The surface covered by the binder ran along the target's N-terminal loop and onto an adjoining helical face, offering exposed backbone, hydrophobic side chains and several acidic groups. The target was a UPF0223 protein from Bacillota, and the binder was a nanobody. All structures and binding effects were computed, not measured.

Target sequence: MYDYPLDPSWSIDEITTVIALYNAVEKAYEGGIARHEFMNAYRAFTAIVDSQAMQKQLDRAFEKASSYSIYKVFKEAQKGVEWIQL

Starting nanobody: DVQLVESGGGLVQPGGSLRLSCAASGRTSRILLTGWFRQAPGKAREFVVAILSGNVTLDAVSLEGRFTISRDNAKNTVYLQINSLRPEDTAVYYCASSYKFNSYTYNKPEGYAYWGQGTLVTVSS

The predicted pose of the binder on its target:
């Protein structure tokens, strides 16, 4: 069992949004995800965590826990592929 | 799938404390949400507290902070510490888990896919 990096100060709705991004990243590594589904989760995440420094810190913490990189999935989405699978 | 086994229930006096354990086995690596529910005789199953991955806790407002949830990932075990026990805390306590989190159902039984058999807590003088 690995821990998602979550901030206790977030509302329940904000936590739900961030978990949806973590789930989208997991899907990308474990079986694939549609580009639009990932990008919807990613945009919602960056609206909550609008500091690039904080986004990078969470990416590092999530990768340490899960072995999955949010940034690598985002870079695959930027290539324009319709199905992201790492 | 996940198997859950509660332990630690028993007879206690008012004002006392108990620690309940919920040991998980099976496909435990992706458990996202673990919660405690209780069911007093003749009543519906009631949400007590839950823990999300990453140690975020979600409490029932009416319990006044007397219930503390914690997790030991190395042992795949979640604990419920119950302090200042009252006779109205008498119930069967159930551990439940889910691979998913939903902000509308985390405090309801339908938000949980796997359930233990329960452990009885009796508070009486």
């Amino acid at each position: 069992m690995y821990d998602y990096p979550l901030d206790p100060s977030w509302s329940i709705d904000e936590i739900t949004t961030v978990i949806a991004l973590y789930n989208a990243v997991e899907k990308a590594y474990e079986g694939g995800i549609a580009r639009h589904e990932f990008m919807n989760a990613y945009r919602a995440f960056t609206a909550i965590v609008d500091s690039q420094a904080m986004q990078k810190q969470l990416d590092r913490a999530f990768e340490k826990a899960s072995s999955y990189s949010i940034y690598k999935v985002f870079k695959e989405a930027q290539k324009g592929v319709e199905w992201i699978q790492l | 799938d996940v198997q859950l086994v509660e332990s630690g229930g028993g007879l206690v006096q008012p004002g006392g404390s108990l620690r309940l354990s919920c040991a998980a086995s099976g496909r435990t690596s992706r458990i996202l949400l673990t919660g405690w529910f209780r069911q007093a005789p003749g009543k519906a199953r009631e949400f007590v507290v839950a823990i999300l991955s990453g140690n975020v806790t979600l409490d029932a407002v009416s319990l006044e902070g007397r219930f503390t949830i914690s997790r030991d990932n190395a042992k795949n075990t979640v604990y419920l510490q119950i302090n200042s026990l009252r006779p109205e805390d008498t119930a069967v306590y159930y551990c439940a888990s889910s691979y998913k989190f939903n902000s509308y159902t985390y405090n309801k039984p339908e938000g949980y896919a796997y359930w233990g058999q329960g452990t009885l807590v009796t508070v009486s003088s």

Numbering ran sequentially along each chain, not by an antibody scheme. In the starting model, CDR1, CDR2 and framework residues R71 and N73 lay along the target's loop, CDR3 covered target I12, T16 and I19, and binder R30 formed salt bridges with target E26 and E30. Each mutant carried one substitution in the parent sequence, meaning the best binder up to that point.

## Mutant 1: I31L

I31L replaced a CDR1 isoleucine that rested against target M1. Following this substitution, the complex showed essentially unchanged predicted binding, and I31 was kept. Leucine only grazed M1, while binder N76 moved against it, possibly compensating.

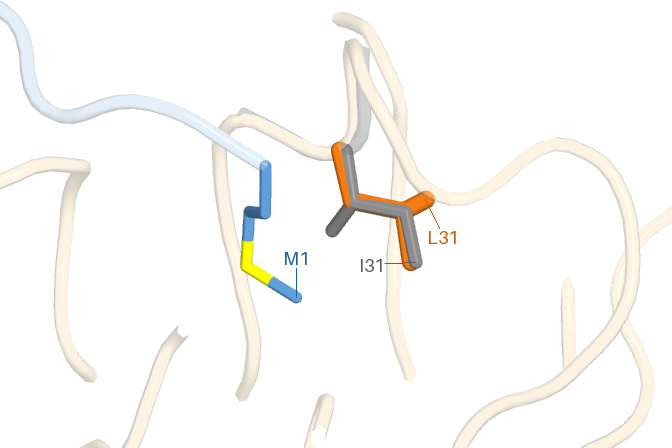
I31L beside target M1, with the old side chain in gray, the new one in orange and target residues in blue. In every panel, a dashed line is a polar contact in that particular model; the text follows the consensus of the predictions, so the two can differ.

## Mutant 2: S103P

S103P changed a CDR3 serine that only brushed target I12, D13 and T16. In the model, it seemed favorable to binding, and it entered the parent sequence. Proline settled against target I12 and T16. Its ring probably suited their nonpolar surfaces better than a hydroxyl did, and may also have stiffened the loop.

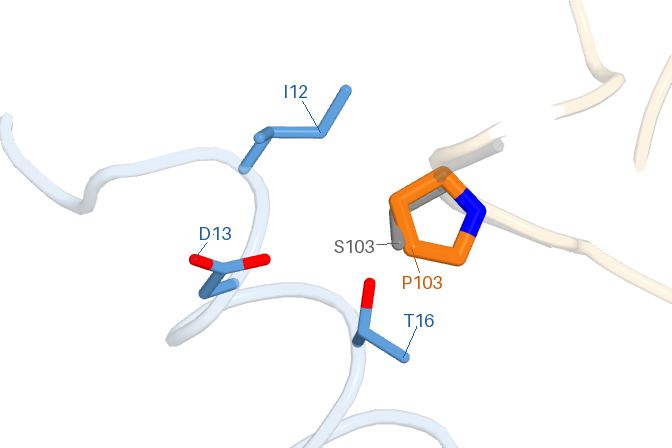
S103P with target I12, D13 and T16.

## Mutant 3: L52V

L52V shortened a CDR2 side chain that leaned on target I19. Given this substitution, the mutant was expected to surpass the parent sequence in binding, and it was carried forward. Valine scarcely reached target L6 and I19. Nearby, binder L58 regained target I12, while binder S53 lost some contact with the target's loop. The smaller residue may have let CDR2 sit more comfortably, though the contacts gave no clear explanation.

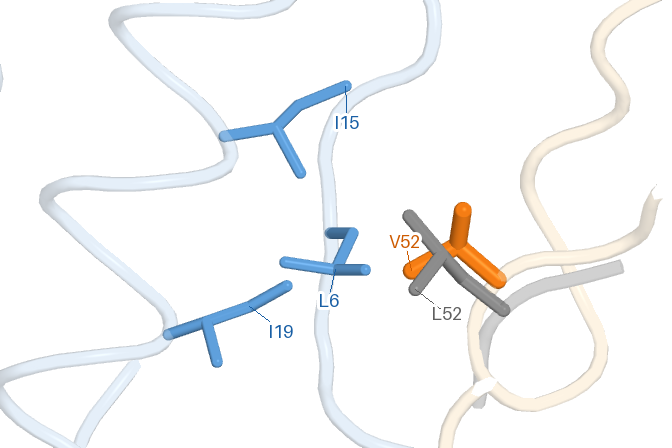
L52V with target L6, I15 and I19.

## Mutant 4: S53R

S53R replaced a CDR2 serine hydrogen-bonded to the backbone of target Y4. For this mutant, predicted binding was lower, so serine stayed. Arginine bonded to the backbone of target Y2 instead and lay against Y4, while binder R30 lost its salt bridge to target E26. A second long, positive side chain may have displaced R30.

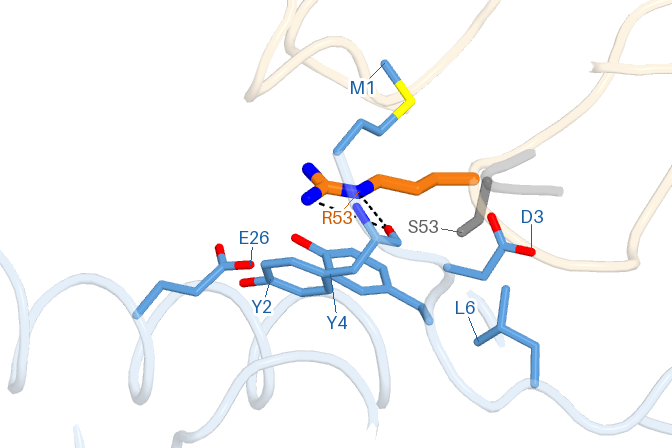
S53R with target residues including Y2, Y4 and E26.

## Mutant 5: F101I

F101I removed a CDR3 aromatic ring that spanned target I12 and I19. Following the substitution, the complex showed about the same computed binding, and F101 was retained. Isoleucine held I12 but not I19, suggesting that a sizable hydrophobic group could serve here without being aromatic.

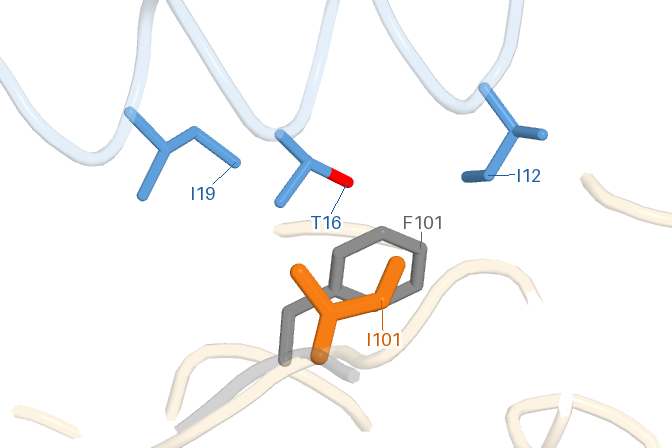
F101I with target I12, T16 and I19.

## Mutant 6: P103D

P103D exchanged the proline lying against target I12 and T16 for an acid. Placed in the parent sequence, it appeared unfavorable to predicted binding and was dropped. Aspartate still touched target I12, but it left T16 and came close to target D13. Repulsion between the carboxylates was a likely cause.

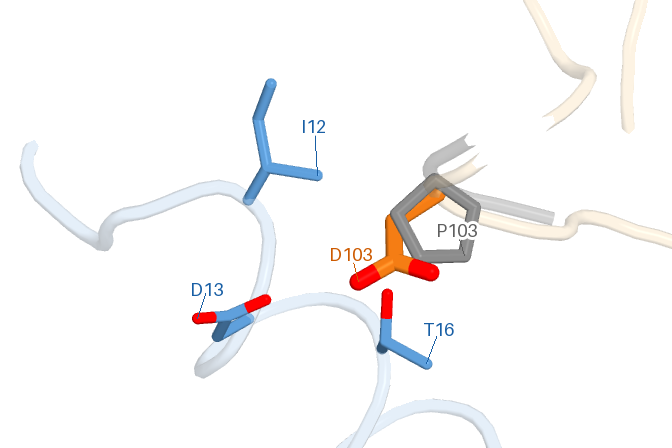
P103D with target I12, D13 and T16.

## Mutant 7: L32A

L32A trimmed a CDR1 leucine nestled against target Y4 and I19. The mutant was expected to fall far short of the parent sequence in binding and was set aside. No reliable bound arrangement emerged, so its contacts could not be read. A methyl group was probably too small to fill the space between the target's loop and helix.

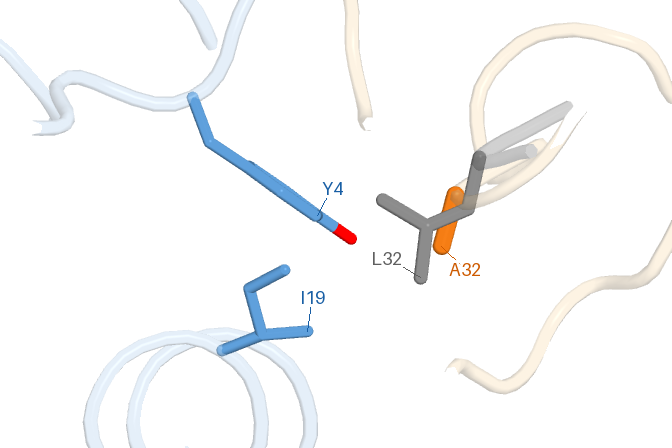
L32A with target Y4 and I19.

## Mutant 8: L58Y

L58Y put an aromatic ring where a CDR2 leucine touched target I12. Modelled binding was higher, and this mutant became the parent sequence. Tyrosine met the same residue and no other contacts changed, leaving the gain unexplained. Its broad ring may simply have covered I12 more fully.

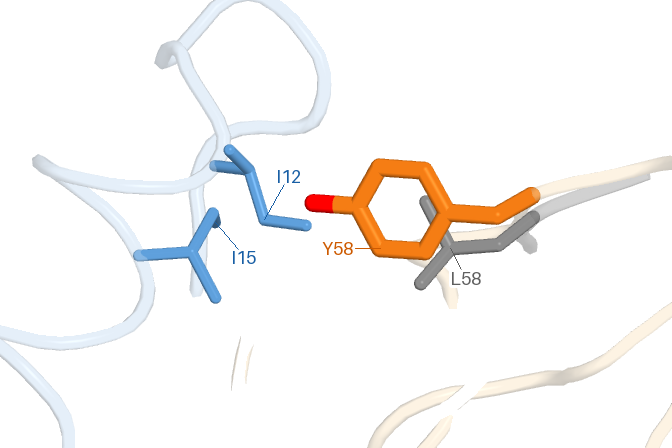
L58Y with target I12 and I15.

## Mutant 9: L32M

L32M swapped the leucine against target Y4 and I19 for an unbranched side chain. Following the change, the complex showed severely impaired predicted binding, and leucine stayed. Methionine reached both residues, although binder R30 came off target Y2 and binder N76 off target M1. These shifts hardly accounted for so large a drop; leucine's branched shape and lower flexibility may have mattered.

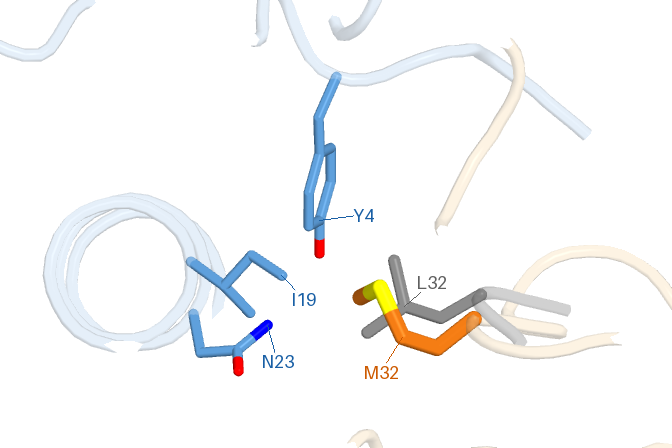
L32M with target Y4, I19 and N23.

## Mutant 10: L32F

L32F placed a phenyl ring at the same site facing target Y4 and I19. It seemed strongly unfavorable to computed binding and was not kept. The model could not place this binder with confidence. The ring was perhaps too bulky, which, together with the alanine and methionine results, suggested a site closely fitted to leucine.

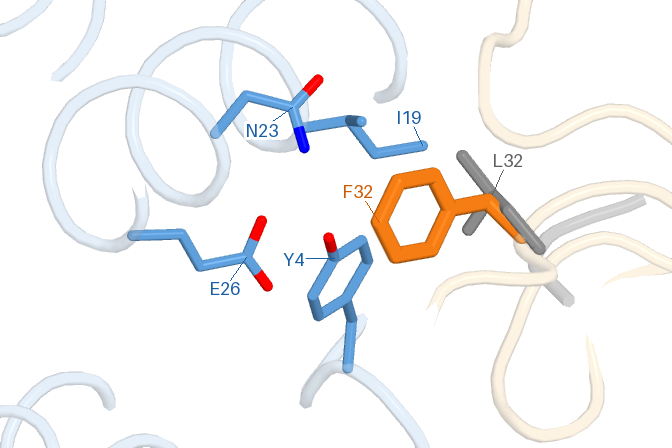
L32F with target Y4, I19, N23 and E26.

## Mutant 11: F101S

F101S replaced the ring over target I12 and I19 with a small polar group. Given this substitution, the mutant was expected to bind far more weakly than the parent sequence, which was retained. Its position on the target was too uncertain to assign contacts. Serine presumably lacked the hydrophobic bulk that phenylalanine and isoleucine supplied.

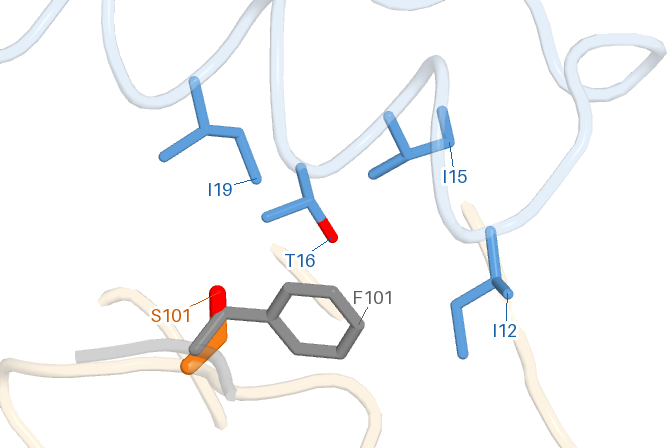
F101S laid onto the pose of the parent sequence, with target I12, I15, T16 and I19.

## Mutant 12: F101P

F101P introduced proline where phenylalanine covered target I12 and I19. For this mutant, predicted binding was much lower, and F101 remained. Proline kept I19 but lost I12, and binder N55 and R71 lost hydrogen bonds to the target's backbone. Since the tolerated isoleucine had kept I12, that contact may have been the more important one, though proline could also have distorted CDR3.

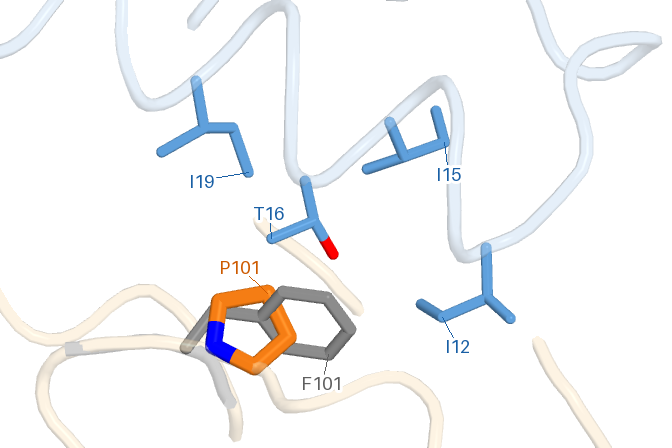
F101P with target I12, I15, T16 and I19.

## Mutant 13: V52L

V52L restored the original leucine where valine lightly touched target L6 and I19. Following the reversal, the complex showed greatly impaired modelled binding, so valine was kept. Leucine pressed against both residues, while binder R30 lost contact with target Y2. As in mutant 3, closer contact here went with a poorer prediction, perhaps because leucine crowded the interface.

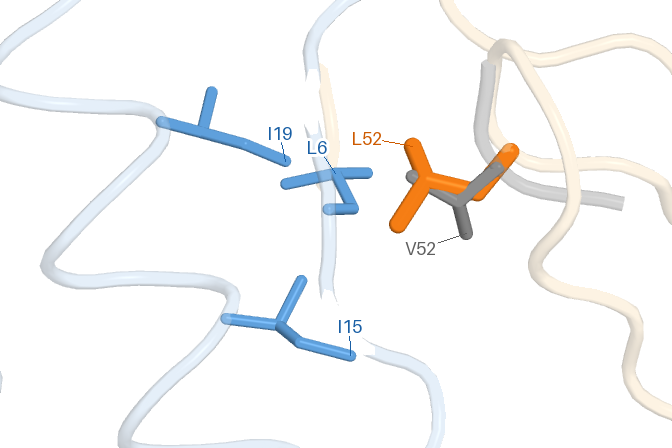
V52L with target L6, I15 and I19.

## Mutant 14: N55D

N55D altered a CDR2 asparagine that, in the parent sequence, hydrogen-bonded to the backbone of target L6. The substitution appeared unfavorable to predicted binding and was discarded. Aspartate lost that bond and merely skimmed target L6 and P8. The amide had probably donated a hydrogen bond, which a carboxylate cannot do.

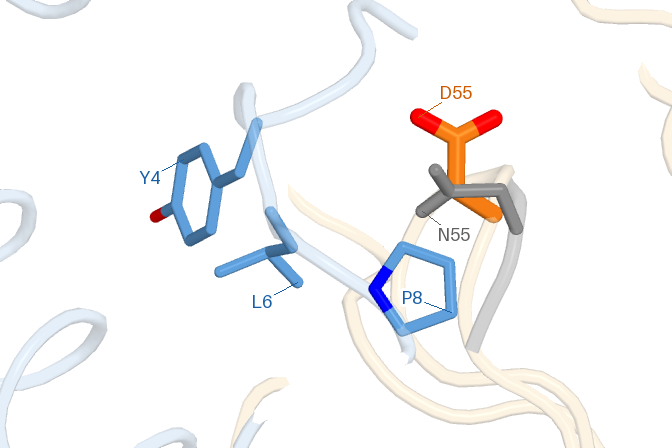
N55D with target Y4, L6 and P8.

## Mutant 15: I31F

I31F enlarged the CDR1 residue resting on target M1. The mutant was expected to fall short of the parent sequence in binding, and isoleucine stayed. Phenylalanine found no stable contact, while binder R30, R71 and N76 lost interactions with target M1 or Y2. Unlike leucine, the ring may have been too large to sit beside the target's N-terminus.

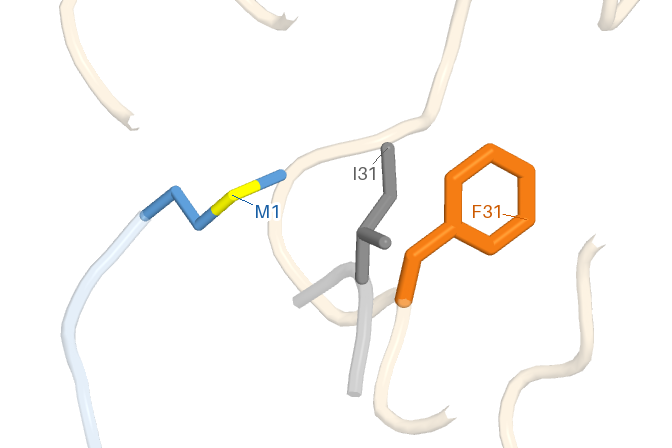
I31F with target M1.

## Mutant 16: T28R

T28R added a positive charge where a CDR1 threonine just grazed target M1. Computed binding held about steady, and the parent sequence was unchanged. Arginine made no lasting contact with the target and probably pointed into solvent at the rim of the interface.

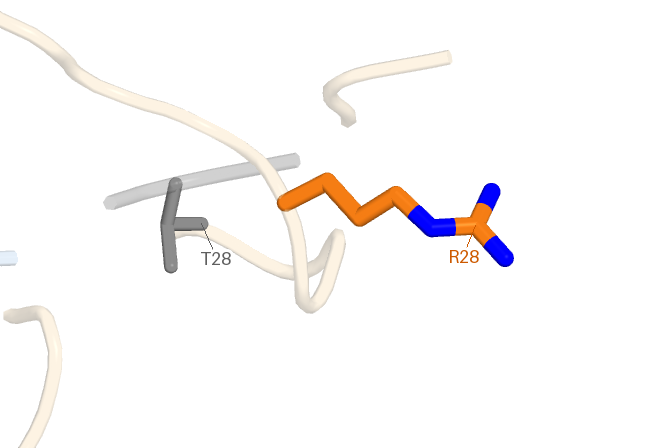
T28R, with the earlier binder laid onto the mutant's pose and no target residue near enough to draw.

## Mutant 17: Y58V

Y58V replaced the tyrosine on target I12 with a short, branched residue. Following this substitution, the complex showed sharply impaired predicted binding, and tyrosine was retained. Valine hardly reached I12, and binder P103 also came away from it. New hydrogen bonds from binder G54 and N55 to the target's loop apparently could not make up for the poorer coverage of I12.

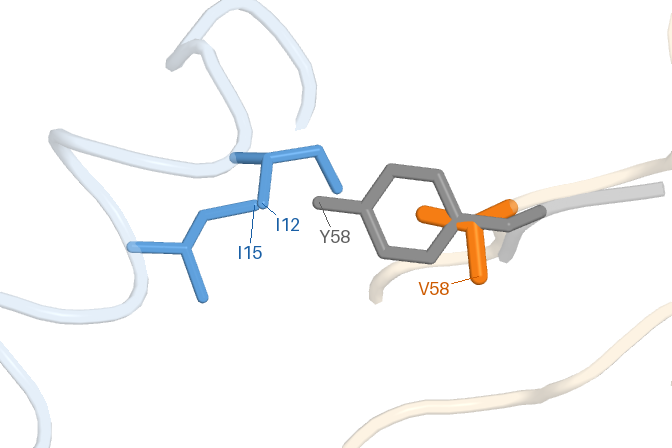
Y58V with target I12 and I15.

## Resulting design

The best design carried S103P, L52V and L58Y. It was predicted to bind far better than the starting nanobody, with a confidently modelled interface.

Final sequence: DVQLVESGGGLVQPGGSLRLSCAASGRTSRILLTGWFRQAPGKAREFVVAIVSGNVTYDAVSLEGRFTISRDNAKNTVYLQINSLRPEDTAVYYCASSYKFNPYTYNKPEGYAYWGQGTLVTVSS

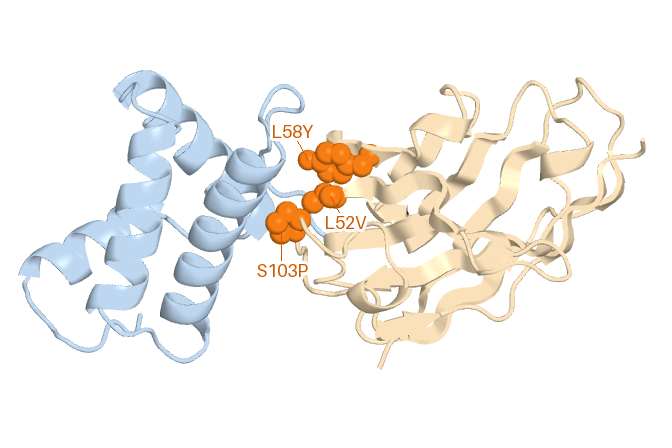
The whole final complex, with the target in pale blue, the binder in pale orange and the side chains that differ from the start as orange spheres.

On the target's helix, the predictions favored hydrophobic cover of I12, supplied by binder Y58, F101, P103 and Y106. Tyrosine did better than leucine at binder position 58, position 101 accepted phenylalanine or isoleucine, and proline did best at 103. Around target I19, fit appeared to matter more than bulk: binder position 32 tolerated none of the tested alternatives to leucine, and position 52 preferred valine.

Along the target's loop, the predictions favored binder S53 and N55 for hydrogen bonds to the backbone, and isoleucine or leucine at binder position 31 beside target M1. Binder R30 paired with target E26 and E30, and binder R71 and N73 with target D3, though these positions, like Y106, were never varied.

In the binder, the predictions argued against acids at 55 or 103, arginine at 53, phenylalanine at 31 or 32, valine at 58, and serine or proline at 101.